Student: A phenylalanine stands out from one strand of the target, a DUF4783 domain-containing protein from a Crocinitomicaceae bacterium. The binder is a nanobody.

Target: MKFLFTLFFIFPLFLKSDFPYEKIKQAFELNDSKKIALMCKDKVLINIMGKENVYSQSQANLVLKDFFKRKPGSSFKFFFKGQDTVKKTKQLPDGSFAIGNYKSKNSEFRVTIHLKKMSNEFKIESLIIELS

Starting nanobody: EVQLVESGGGTVQPGGSLRLSCEVSGTNSFFIIMGWDRQAPGKQRELVATIIVDIFKYYADSVKGRFAISRDKDKNTVYLEMNNLKPEDTAVYYCDVLRYDFVKDRDEHSWGQGTQVTVSS

Backbone model:
Amino acid sequence: MKFLFTLFFIFPLFLKSDFPYEKIKQAFELNDSKKIALMCKDKVLINIMGKENVYSQSQANLVLKDFFKRKPGSSFKFFFKGQDTVKKTKQLPDGSFAIGNYKSKNSEFRVTIHLKKMSNEFKIESLIIELS
Amino acid sequence: EVQLVESGGGTVQPGGSLRLSCEVSGTNSFFIIMGWDRQAPGKQRELVATIIVDIFKYYADSVKGRFAISRDKDKNTVYLEMNNLKPEDTAVYYCDVLRYDFVKDRDEHSWGQGTQVTVSS
């Protein structure tokens, strides 16, 4: 009885604080393809500069590792966070997007991330990297 | 200053079709969300269709399968194709845009003046 009610009270708190903006930002700043891949669903859609496929987590790691090897950088900044906007407008139905700018020497990339709520965490359902 | 110019409204019979367009003027912006809301007399304004970063499309349940949203990136124009129109689709339709302004470094939300769609026999 007591443990069942405790579980119900904990659940709403995770919804308030679980959107992983900082973890994603840090992973891009460190070129940490493995950390990004572990944040993906079992099957994730990744589009890098027009080349689009559905990958496993291990394949996502390899594809992102290759991207970071060719386009190393240390700067990432979100300029759109869907969770912040959903509370202020009805245009975005679920607030599951984020968009950031990744800088690599002479190139800038727009990174669009679509997250899906799973049980107790958010997972990356799609990741789009395109030249700005 | 951003201006939204809506067009394509009018009167049609039930089962008819209309194509709304919204041309967005302005520079130094990235258009995150573009879409259409509507408001019928005596009712609350409701989301009809939205397109997010030119990829993700969402529709109200009442219009799924009948309406299609699209965007022309070159013209900064969003379209709403409305097919198999019903009397309950009668409303003022508003173009609705959320953009990131690179000069002001902030989000800005803009609406058009609205275009009337009337479906009557």

Tutor: That is the target's F79. Numbering runs sequentially along each chain, without an antibody scheme. All structures and binding effects here are computed, not measured.

Student: The first variant has F30E, F56Y, Y58F and Y100N. The binder's F30 touches the target's F79 and R110, F56 touches F97 and H114, Y58 meets P93, and Y100 meets F79. Where does it stand against the start?

Tutor: Far behind in the prediction, with no reliable pose, so the start stays. Removing both rings from F79 may be costly, but no change is isolated.

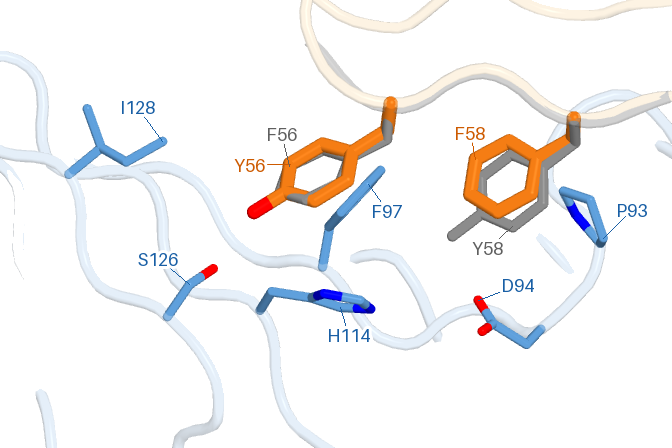
F56Y and Y58F laid onto the earlier pose near target P93, F97 and H114, with old side chains gray, new ones orange and target residues blue. Throughout, dashed lines are the polar contacts of just the one model drawn; the text follows the consensus of the predictions, so the two can differ.

Student: Next come I55R in CDR2, where isoleucine grazes target I128, and Y100H in CDR3, against F79. Gain or loss?

Tutor: A predicted gain, and both carry forward. The pose shifts. R55 forms a salt bridge with target E52 and lies against I128, while H100 keeps F79 and hydrogen-bonds to its backbone. Binder D96 also pairs with target K90. Either change could be responsible, since each adds a polar partnership while keeping nonpolar contact.

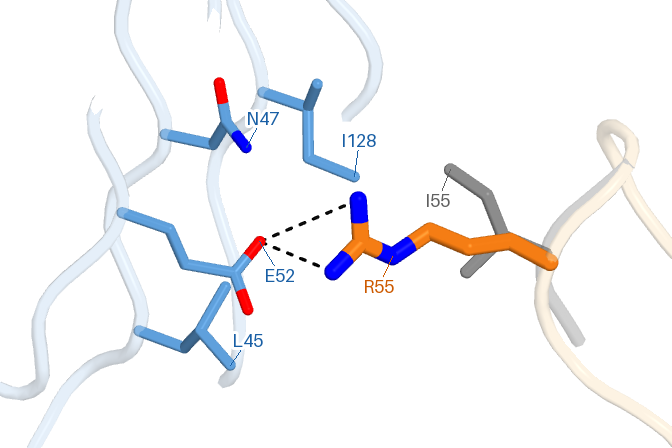
I55R beside target E52 and I128.

Student: Take I32L, G35F, D105N and D107G. I32 rests on the target's F80 and I99, G35 brushes K90, D105 pairs with K77, and D107 hydrogen-bonds to T85. What is the consequence?

Tutor: Greatly reduced predicted binding and no trustworthy pose, so all are dropped. Losing the charge opposite K77 could matter, as could crowding from a ring in place of glycine.

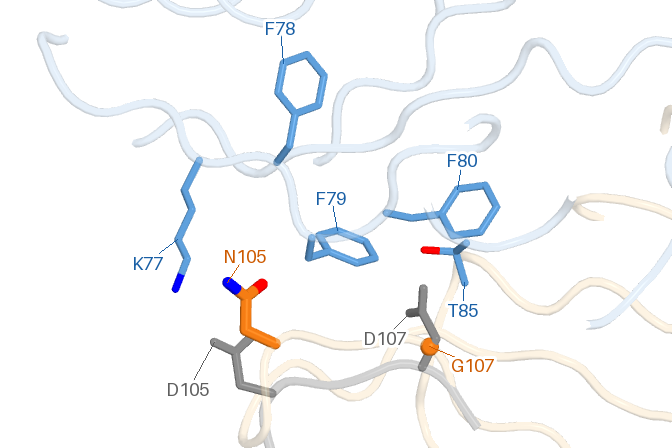
D107G and D105N laid onto the earlier pose near target K77 and T85.

Student: F56 now lies against target F97 and I128. Does F56H improve binding, or is it a liability?

Tutor: A predicted liability, so F56 stays. Histidine touches and hydrogen-bonds to target H114, but leaves F97 and I128 as the pose shifts. The bond apparently cannot repay the lost hydrophobic packing.

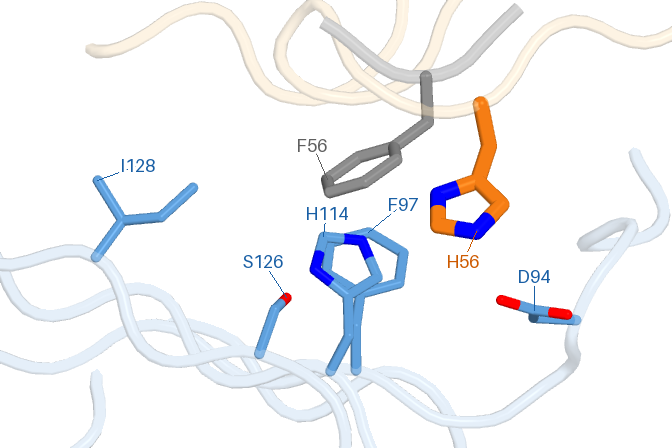
F56H among target F97, H114 and I128.

Student: Consider G35K, F56Y, F102S and H109L. G35 is near the target's K90, F56 on F97 and I128, F102 on F79, and H109 on T89. How does this compare with the best design so far?

Tutor: About level in the model, and it is not adopted. Y56 keeps F97 and hydrogen-bonds to target S126. K35 only skims Q91, while S102 and L109 make no lasting contact. Gains and losses may cancel.

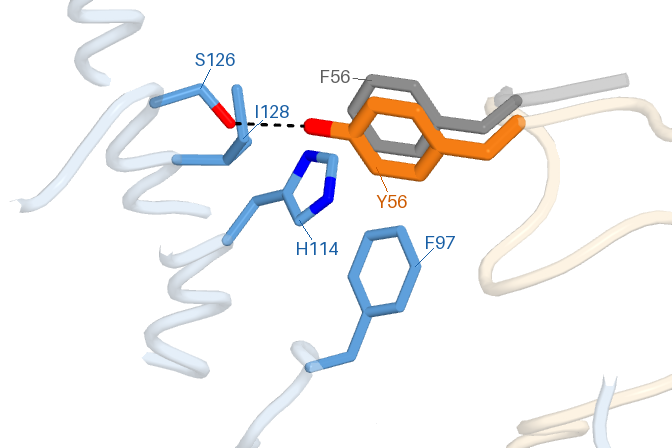
F56Y with target F97 and S126.

Student: What about F30W, G35S, R55K and Y58H? F30 contacts the target's F79, I99 and R110, G35 brushes K90, R55 holds E52 and I128, and Y58 covers P93. Is that a gain or a loss?

Tutor: A heavy predicted loss, with no dependable pose, and none is kept. Tryptophan may be too bulky, or lysine a poor stand-in for arginine, but the causes cannot be separated.

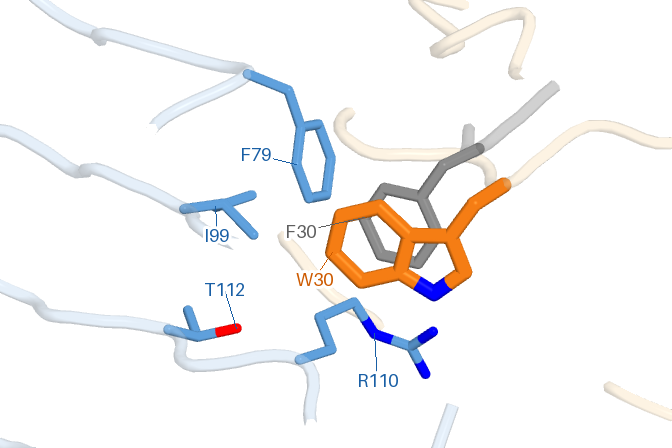
F30W near target F79, I99 and R110.

Student: F30D alone replaces that CDR1 ring on target F79, I99 and R110. What follows for binding?

Tutor: It is sharply reduced in the prediction, with no convincing pose, so F30 stays. An acid near R110 sounds attractive, but this spot probably needs a flat ring against F79 and the arginine.

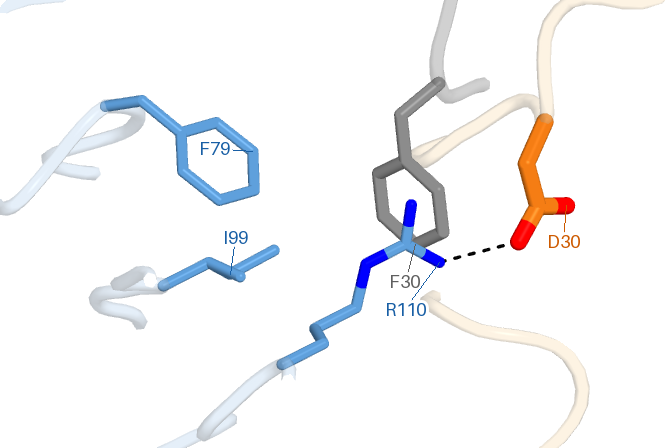
F30D near target F79, I99 and R110.

Student: Then I52G and F102I. Binder I52 sits on target L92 and F97, and F102 on F79. Do they help or hurt?

Tutor: They hurt in the model and are discarded. G52 hardly reaches F97, and I102 has no steady partner. The pose shifts, breaking the salt bridge from binder D96 to target K90. Lost hydrophobic bulk at either position could explain it.

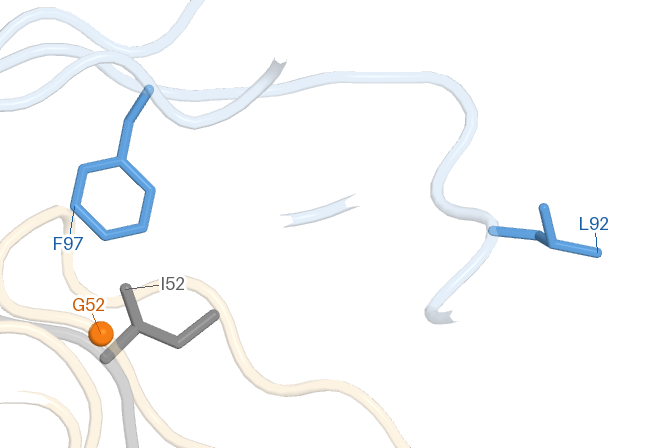
I52G beside target L92 and F97.

Student: Now I33L, F56I, Y58N and H100Y. I33 touches the target's K90 and L92, F56 meets F97 and I128, Y58 meets P93, and H100 holds F79 and its backbone. Where does this variant stand?

Tutor: Far behind, as modelled, so it is set aside. In a shifted pose, I56 loses steady contact, L33 and N58 merely graze the target, and Y100 touches F79 without the hydrogen bond. Stripping CDR2 of its rings may contribute.

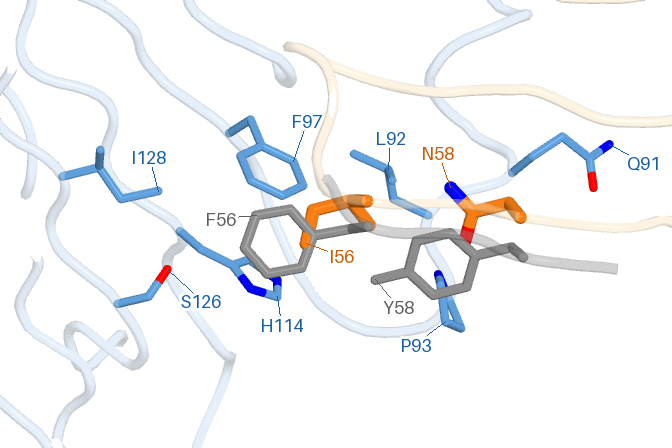
F56I and Y58N near target P93, F97 and I128.

Student: I32Q changes the CDR1 residue lying on target F80 and I99. Gain or loss?

Tutor: A large predicted loss, so I32 stays. Glutamine keeps I99 but trades F80 for F79, and the shifted pose takes binder F30 off F79 and I99. A polar amide seems ill suited to this greasy patch.

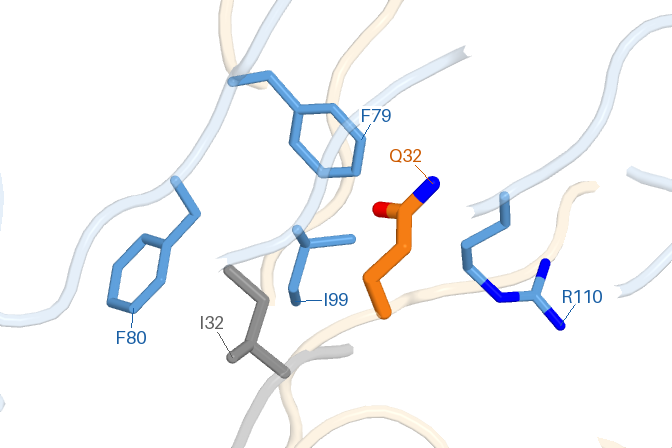
I32Q among target F79, F80 and I99.

Student: D107N alters the CDR3 aspartate that hydrogen-bonds to target T85. What does it do to binding?

Tutor: It enhances predicted binding and joins the best design so far. N107 hydrogen-bonds to the backbone of F79, while binder H100 loses its own bond there and F102 slips off F79. Unlike aspartate, the neutral amide can donate a hydrogen bond, which may suit a strand's backbone.

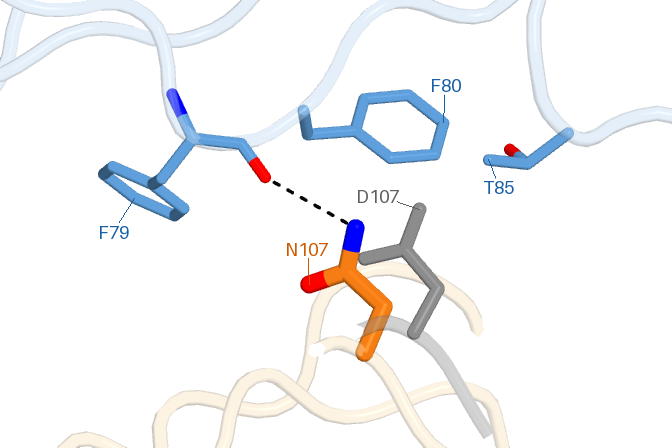
D107N with target F79 and T85.

Student: Next are F30Y, I32T, V53I and F56Y. F30 touches the target's F79 and R110, I32 touches F80 and I99, V53 meets T112, and F56 meets F97 and I128. Improvement or liability?

Tutor: A computed liability, and it is not kept. The pose shifts: Y30 retains only R110, T32 barely reaches the surface, and I53 stays on T112. Y56 bonds to S126 but leaves F97. Threonine is a plausible culprit, given the glutamine result, though unproven.

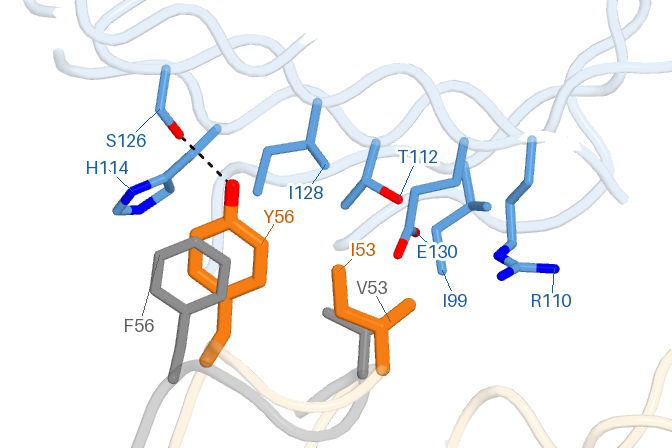
F56Y and V53I near target T112, H114, S126 and I128.

Student: Take F30I, R55I, F56I and D105G. F30 lies on the target's F79 and R110, R55 holds E52 and I128, F56 covers F97 and I128, and D105 pairs with K77. Ahead or behind?

Tutor: Predicted far behind, with no credible pose, so nothing carries over. Aromatic packing and charge pairing go together, and either loss might suffice.

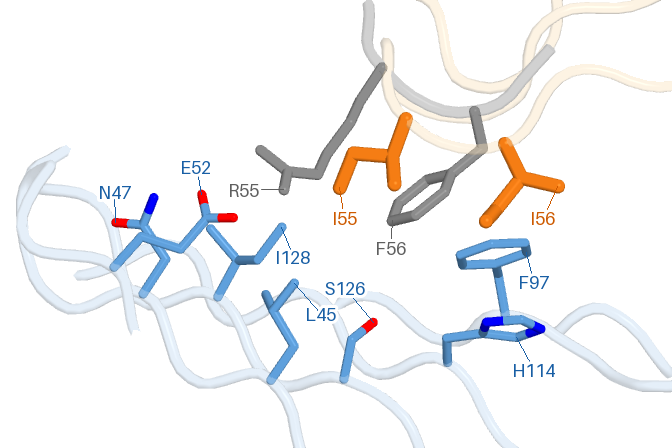
F56I and R55I near target E52, F97 and I128.

Student: Consider F30Y, I33A, F56Y and H109D. F30 contacts the target's F79 and R110, I33 now touches F80, F56 meets F97 and I128, and H109 has no steady partner. Is this a gain or a loss?

Tutor: A predicted gain, and all are carried forward. Y30 keeps F79 and R110, and Y56 lies on F97 while bonding to S126. D109 settles against T89 and K90, hydrogen-bonding to the K90 backbone. A33 only brushes L92, yet binder L47, T50 and I52 now reach target P93, perhaps because alanine makes room. Both tyrosines also appeared in a losing variant, so context seems to matter.

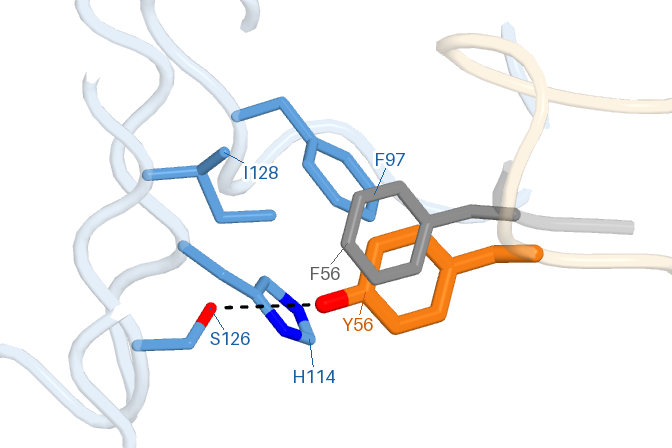
F56Y beside target F97 and S126.

Student: H100W and F102L both change CDR3 residues now touching target F79. What is the effect on binding?

Tutor: It is predicted to fall, so neither is kept. W100 touches F79 and reaches N101, but L102 loses steady contact, and binder L47 leaves P93. As with serine and isoleucine, leucine at 102 seems unable to replace the ring's contact, though tryptophan may share the blame.

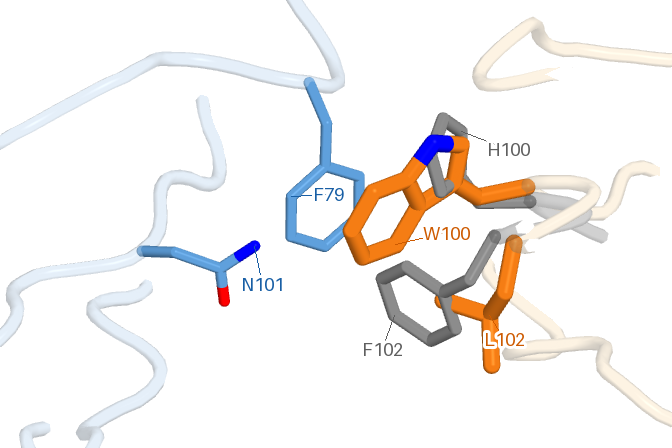
H100W and F102L near target F79 and N101.

Student: Which design is best overall?

Tutor: The one with F30Y, I33A, I55R, F56Y, Y100H, D107N and H109D. It is predicted to bind far better than the start, with a confidently modelled interface.

Final nanobody: EVQLVESGGGTVQPGGSLRLSCEVSGTNSYFIAMGWDRQAPGKQRELVATIIVDRYKYYADSVKGRFAISRDKDKNTVYLEMNNLKPEDTAVYYCDVLRHDFVKDRNEDSWGQGTQVTVSS

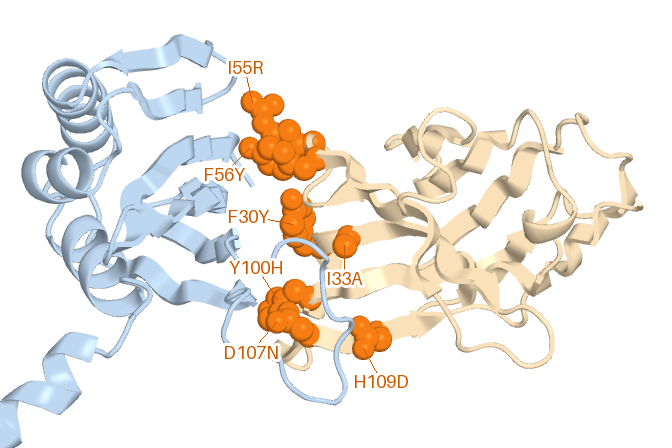
The final complex, with the target pale blue, the binder pale orange and side chains that differ from the start as orange spheres.

Student: What does this target want from a binder?

Tutor: The predictions favor rings around the target's F79, from binder positions 30, 100 and 102, and a neutral amide at 107 for its backbone. They favor isoleucine at 32 on F80 and I99, and hydrophobic bulk at 52 against L92, P93 and F97. Phenylalanine or tyrosine at 56 suits F97, and tyrosine at 58 covers P93.

Around that core, the favored design pairs binder R55 with target E52, D96 with K90 and D105 with K77, and sets D109 against the K90 backbone, though none of these was tested alone. The clearest things to avoid are aspartate at 30, glutamine at 32 and histidine at 56. Each suggests that polar groups should add to the hydrophobic packing rather than replace it.